# An antibody Fv on a tick thioesterase-domain protein

## The starting design and how it sits

The target is a thioesterase domain-containing protein from hard ticks (Ixodidae). The binder is an antibody Fv, with a heavy chain (HC) and a light chain (LC), each numbered sequentially from its first residue.

Target sequence: MERASRFIACVFQNLPYTQSFSHKVKLISWENNRALFELKVEKEHCNLNGVLHGGMASTLVDLYTATATAPAYETDKVFFSTELKMRFLAPAKLGETILLDARVLKAGKTLAYAEMDILDKATRRLLVQGTHTMFLSDKDQPSIEAR

Starting design, HC then LC: VH: DVQLQESGPSLVKPSQTLSLTCSVTGDSISIYSWSWIRKFPGNRLEYMGYVYPSGTADYNPSLKSRISITRDTSKNQYYLDLNSVTTEDTATYYCANESFDYWGQGTLVTVSA VL: DIVLTQSPATLSVTPGNSVSLSCRASQSVDNFLHWYQQKSHESPRLLIKAASERESGIPSRFSGSGSGTDFTLSINSVETEDFGMYFCQQSEELNLTFGGGTKLEIK

Everything below is computed, not measured: the poses are modelled, and each outcome reflects how a prediction judged the interface, not an assay.

In the modelled pose, both chains gripped the target's loop from Lys121 to Leu126, while the second heavy-chain loop (CDR-H2) also reached neighboring strands. HC Tyr50 and HC Tyr52 lay on target Arg124, and HC Asp58 formed a salt bridge with target Arg34. On the light-chain side, LC Phe32 and LC Ser91 packed against target Ala122, and LC Leu94 against target Leu36 and Leu99.

## Heavy-chain loops along Arg124, Arg125 and Leu126

The first step was HC Glu98Ser, in CDR-H3. Glu98 packed on target Arg124 and Arg125 and formed a salt bridge with Arg125. The predicted verdict was an impaired binder, plainly worse than the starting design, which remained the running best. The model settled on no reliable placement for Ser98, so its contacts could not be read. Serine has no charge to pair with Arg125, which probably explains the loss.

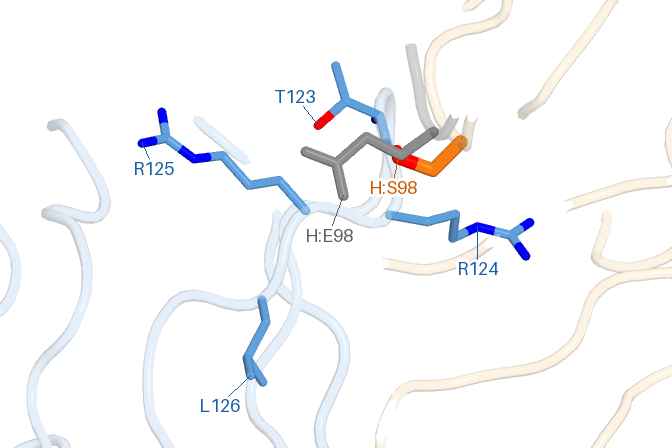
Close-up of HC Glu98Ser with the old side chain in gray, the new one in orange and target residues Thr123, Arg124, Arg125 and Leu126 in blue. Here and below, any dashes link polar atoms that lie close in one sampled model; the text follows the consensus of the predictions, so the two can differ.

The next step, HC Pro53Ala, changed a CDR-H2 residue that packed on target Leu126. The takeaway was that binding was predicted to deteriorate, again plainly, and the substitution was dropped. Ala53 only grazed Leu126 and Gln129. Elsewhere, HC Tyr52 lost its packing and hydrogen bond to Arg124, and HC Ser33 its hydrogen bond to that residue's backbone, while HC Ser54, LC Phe32 and LC Ser91 gained contacts. Alanine's smaller nonpolar surface may have covered Leu126 less well.

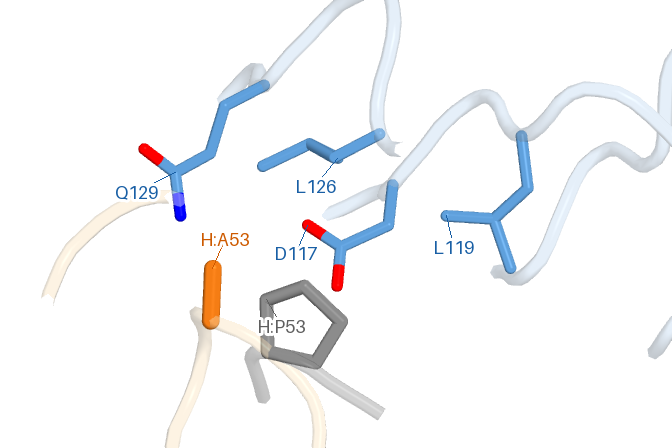
Close-up of HC Pro53Ala with target residues Asp117, Leu119, Leu126 and Gln129.

HC Ser33Gln followed, in CDR-H1. Ser33 packed on target Arg124 and hydrogen-bonded to its backbone. The variant's engagement with the target was predicted to fade, and by a large margin, so the running best stood. Gln33 had no dependable modelled position. Glutamine is polar too, so its greater size is the likelier problem.

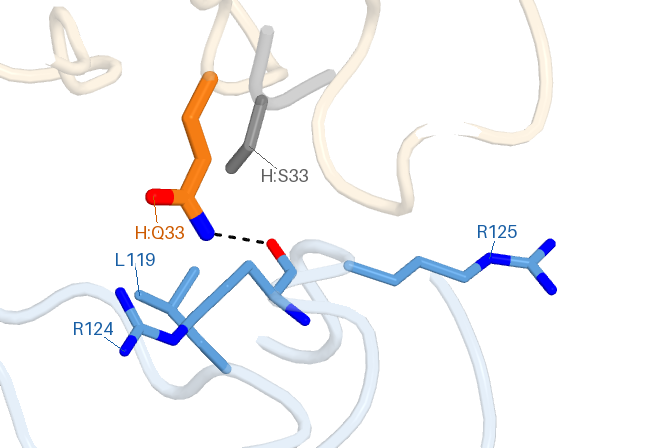
Close-up of HC Ser33Gln with target residues Leu119, Arg124 and Arg125.

## From the Leu99 patch to Arg34

LC Leu94Asp turned to CDR-L3. Leu94 packed on target Leu36 and Leu99, and its backbone hydrogen-bonded to Arg124. Checked in silico, the substitution looked like a severe downgrade and was not kept. The pose was too uncertain to show where Asp94 went. A charged side chain is presumably a poor match for two leucines.

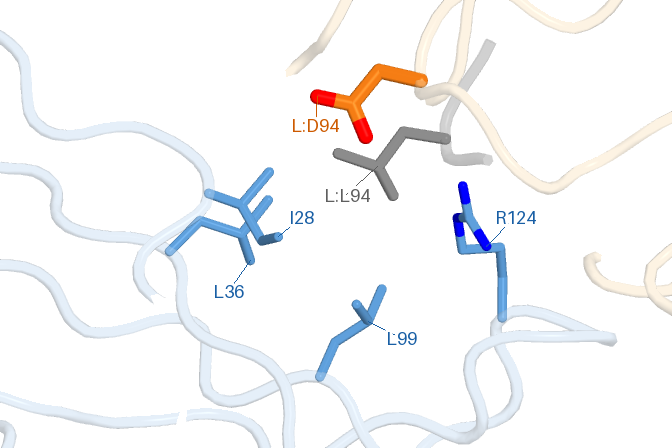
Close-up of LC Leu94Asp with target residues Ile28, Leu36, Leu99 and Arg124.

HC Tyr50Trp came next, in CDR-H2, where Tyr50 packed on target Arg124. Taken on its own, the substitution appeared to disfavor binding strongly in the prediction, and the starting design was retained. Trp50 could not be placed with confidence. Both side chains are aromatic, so the larger size of tryptophan may be what fitted badly.

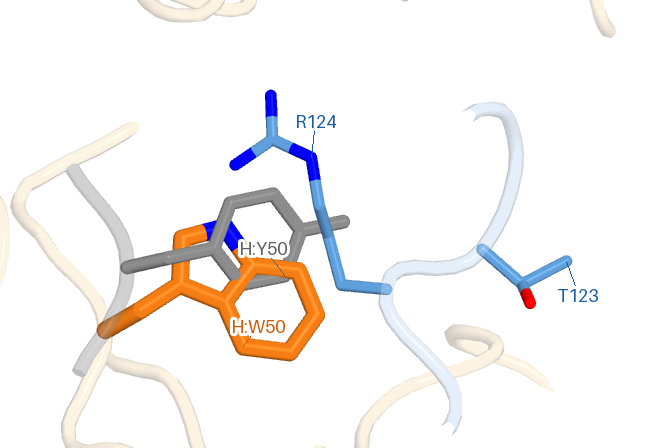
Close-up of HC Tyr50Trp with target residues Thr123 and Arg124.

HC Asp58Ser altered the CDR-H2 residue that formed a salt bridge with target Arg34. The predicted verdict was a badly impaired binder, and the running best did not change. No trustworthy contacts emerged for Ser58. The likely cause is the loss of the negative charge facing Arg34.

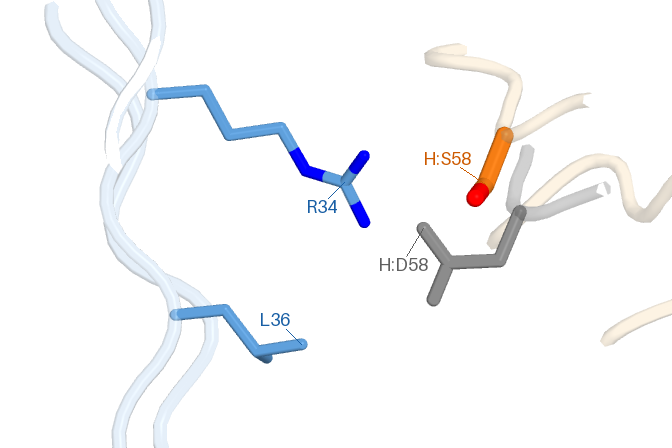
Close-up of HC Asp58Ser with target residues Arg34 and Leu36.

## Around the Lys121 to Leu126 loop

LC Leu96Phe sat near the end of CDR-L3, where Leu96 made only marginal contact with target Arg124. The takeaway was a large predicted deterioration in binding, and leucine stayed. Phe96 was not confidently positioned. So slight an original contact does not account for the size of the drop; the bulkier ring may have disturbed its surroundings.

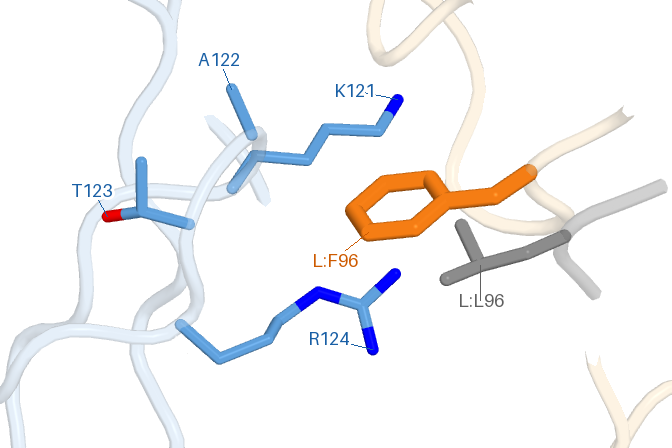
Close-up of LC Leu96Phe with target residues Lys121, Ala122, Thr123 and Arg124.

HC Tyr50Pro returned to the tyrosine resting on target Arg124. The variant's engagement was predicted to fade drastically, so Tyr50 was kept. Pro50 had no clear modelled placement. Proline lacks the aromatic ring that covered Arg124, a probable reason for the loss.

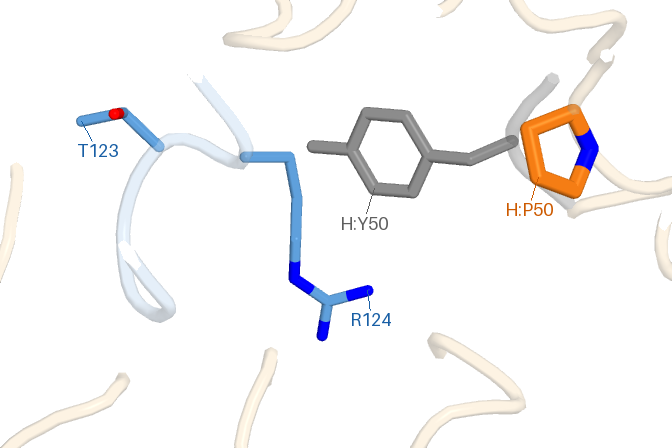
Close-up of HC Tyr50Pro with target residues Thr123 and Arg124.

HC Pro53Ser revisited the residue packed on target Leu126. In silico it looked like a downgrade, plain rather than drastic, and proline remained. The model gave no firm position for Ser53. Serine is smaller and more polar than proline, so it probably offers Leu126 a poorer surface.

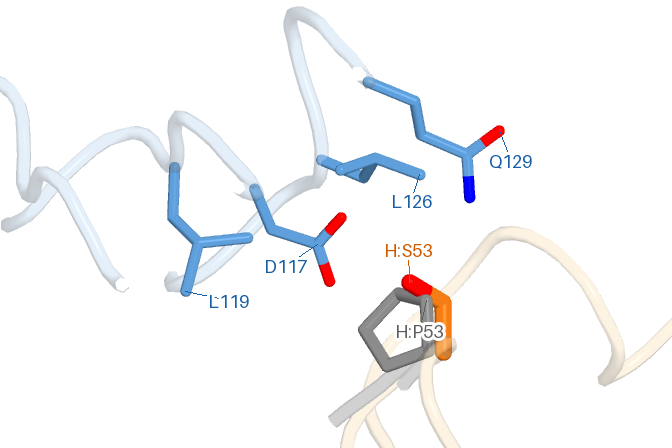
Close-up of HC Pro53Ser with target residues Asp117, Leu119, Leu126 and Gln129.

HC Ser99Gln changed a CDR-H3 residue that packed on target Thr123. Taken on its own, it appeared binding-neutral in the prediction, and it was not carried forward. Gln99 still packed on Thr123. Both side chains are polar and uncharged, which may be why the swap was tolerated.

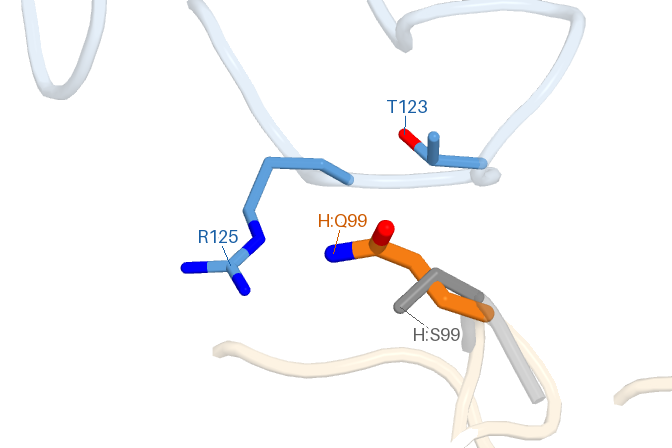
Close-up of HC Ser99Gln with target residues Thr123 and Arg125.

## The CDR-H1 tip, Ala122 and the CDR-H2 anchors

HC Ile31Ser lay in CDR-H1, where Ile31 had only a glancing contact with target Leu126. The predicted verdict was a much improved binder, and the substitution became part of the running best. Ser31 touched Leu126 just as lightly, while HC Glu98 lost its packing on Arg124 and HC Ser99 its packing on Thr123. These contacts do not explain the gain; replacing an exposed greasy side chain with a polar one is only a possible factor.

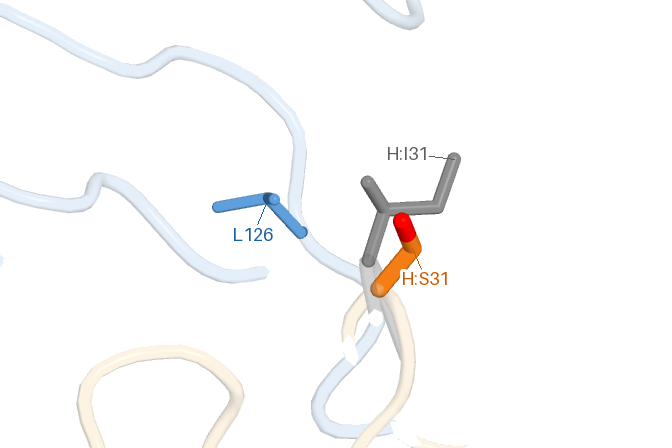
Close-up of HC Ile31Ser with target residue Leu126.

HC Tyr50His was made on that new running best, again where Tyr50 packed on target Arg124. The takeaway was that binding was predicted to deteriorate greatly, and tyrosine stayed. His50 had no reliable pose. Histidine is aromatic but smaller, and can carry a positive charge that would suit Arg124 poorly.

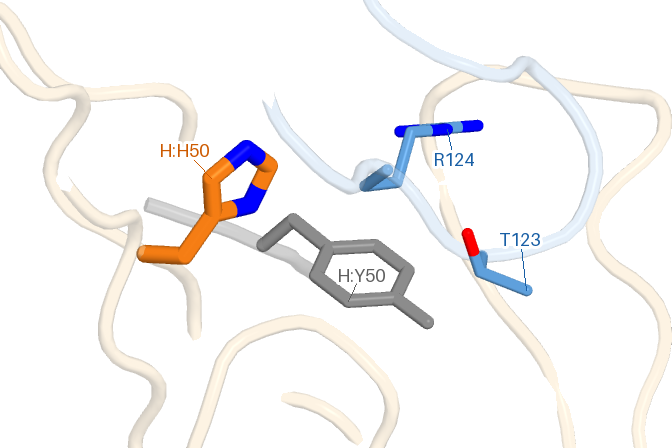
Close-up of HC Tyr50His with target residues Thr123 and Arg124.

LC Ser91Arg changed the CDR-L3 residue that packed on target Ala122. The variant's engagement was predicted to intensify, a plain gain, and Arg91 joined HC Ser31 in the running best. Arg91 kept the packing on Ala122 and added a side-chain hydrogen bond to its backbone. Arginine's longer, polar side chain probably made that extra bond possible.

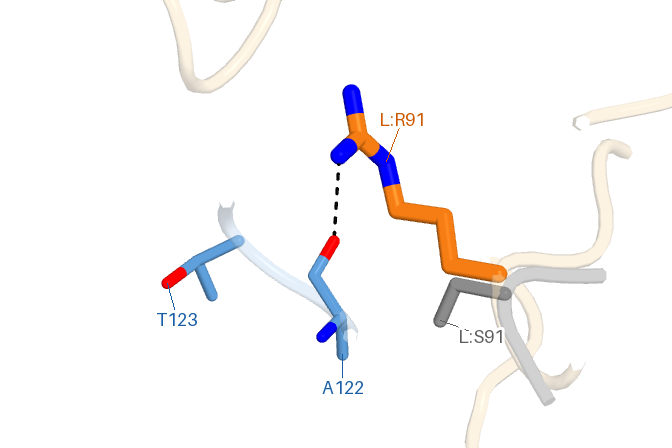
Close-up of LC Ser91Arg with target residues Ala122 and Thr123.

HC Tyr50Asn again replaced the tyrosine on target Arg124. In silico it looked like a severe downgrade and was rejected. Asn50 merely brushed Arg124. HC Ser33 and HC Tyr52 also lost their packing there, and HC Thr56 its hydrogen bond to Asp101, although HC Glu98 and HC Ser99 gained contacts with Arg124 and Thr123. Asparagine is small and has no ring, so it likely covers Arg124 poorly.

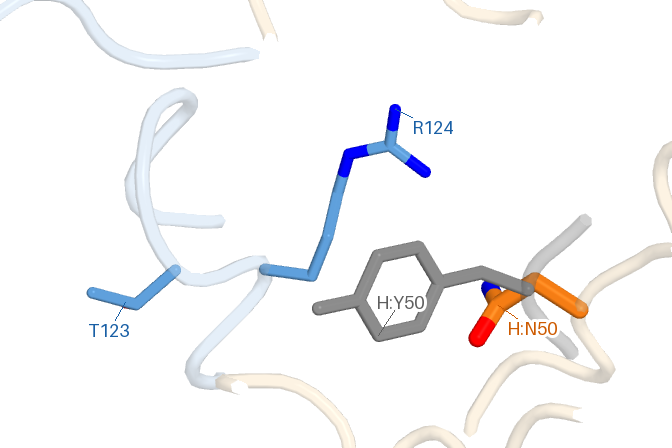
Close-up of HC Tyr50Asn with target residues Thr123 and Arg124.

LC Val29Ile, in CDR-L1, changed a residue with no steady target contact. Taken on its own, it appeared binding-neutral in the prediction, and valine was kept. Ile29 made no steady contact either. The two side chains are similar and nonpolar, in keeping with the small effect.

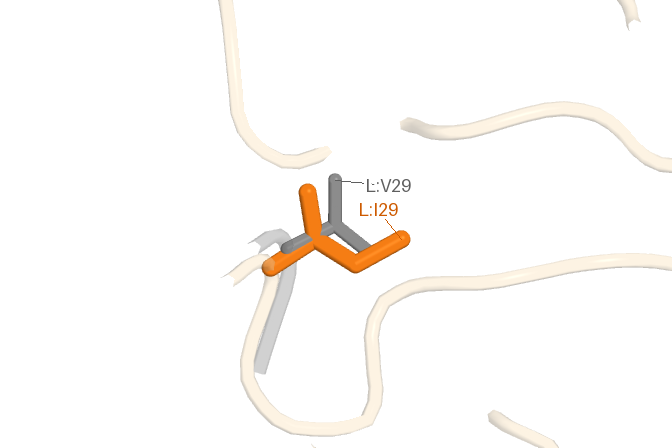
Close-up of LC Val29Ile, with no target residue close enough to be drawn.

HC Asp58Arg reversed the charge at the residue bridged to target Arg34. The predicted verdict was a severely impaired binder, so aspartate stayed. Arg58 could not be placed reliably. Two positive charges would be expected to repel where a salt bridge had been.

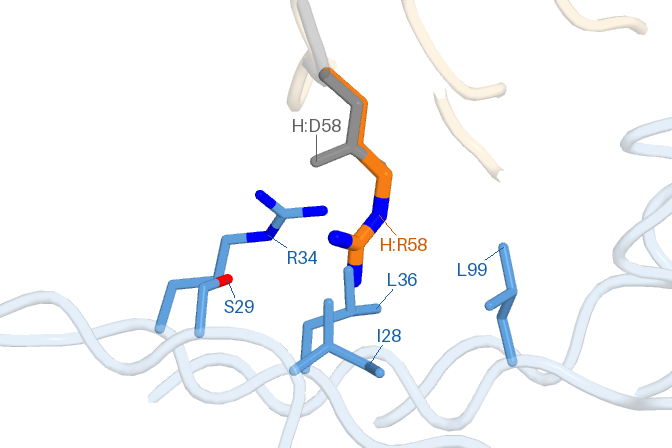
Close-up of HC Asp58Arg, laid onto the earlier design's pose, with target residues Ile28, Ser29, Arg34, Leu36 and Leu99.

## The finished interface

The overall best was the starting design carrying HC Ile31Ser and LC Ser91Arg, predicted to be far better than the start, with a confidently modelled interface.

Final design, HC then LC: VH: DVQLQESGPSLVKPSQTLSLTCSVTGDSISSYSWSWIRKFPGNRLEYMGYVYPSGTADYNPSLKSRISITRDTSKNQYYLDLNSVTTEDTATYYCANESFDYWGQGTLVTVSA VL: DIVLTQSPATLSVTPGNSVSLSCRASQSVDNFLHWYQQKSHESPRLLIKAASERESGIPSRFSGSGSGTDFTLSINSVETEDFGMYFCQQREELNLTFGGGTKLEIK

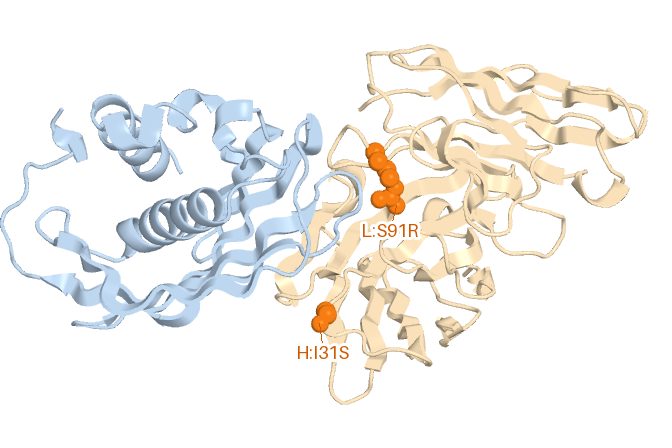
The whole final complex, with the target in pale blue, the binder in pale orange and the side chains that differ from the start as orange spheres.

## What this target wants from a binder

The predictions favor a tyrosine at HC 50 against target Arg124: larger, smaller and ringless replacements all fared far worse. They favor a negative charge at HC 58 to pair with Arg34, since both a neutral and a positive side chain cost heavily. HC 53 does best with proline against Leu126, and HC 33 with a small polar residue beside Arg124.

On the light chain, LC 94 calls for a nonpolar side chain near Leu99, and LC 91 for a long polar one that can reach the backbone of Ala122. LC 96 is best left as leucine, though its contacts do not show why. Each of these rests on one substitution, as does the case for a negative charge at HC 98 facing Arg125, which was tested only before the two gains.

Serine at HC 31 is favored strongly but without a contact to explain it. HC 99 and LC 29 tolerated the one change tried at each. What to avoid, then, is losing or reversing the charge opposite Arg34, placing a charge against the leucines, and disturbing the tyrosine over Arg124.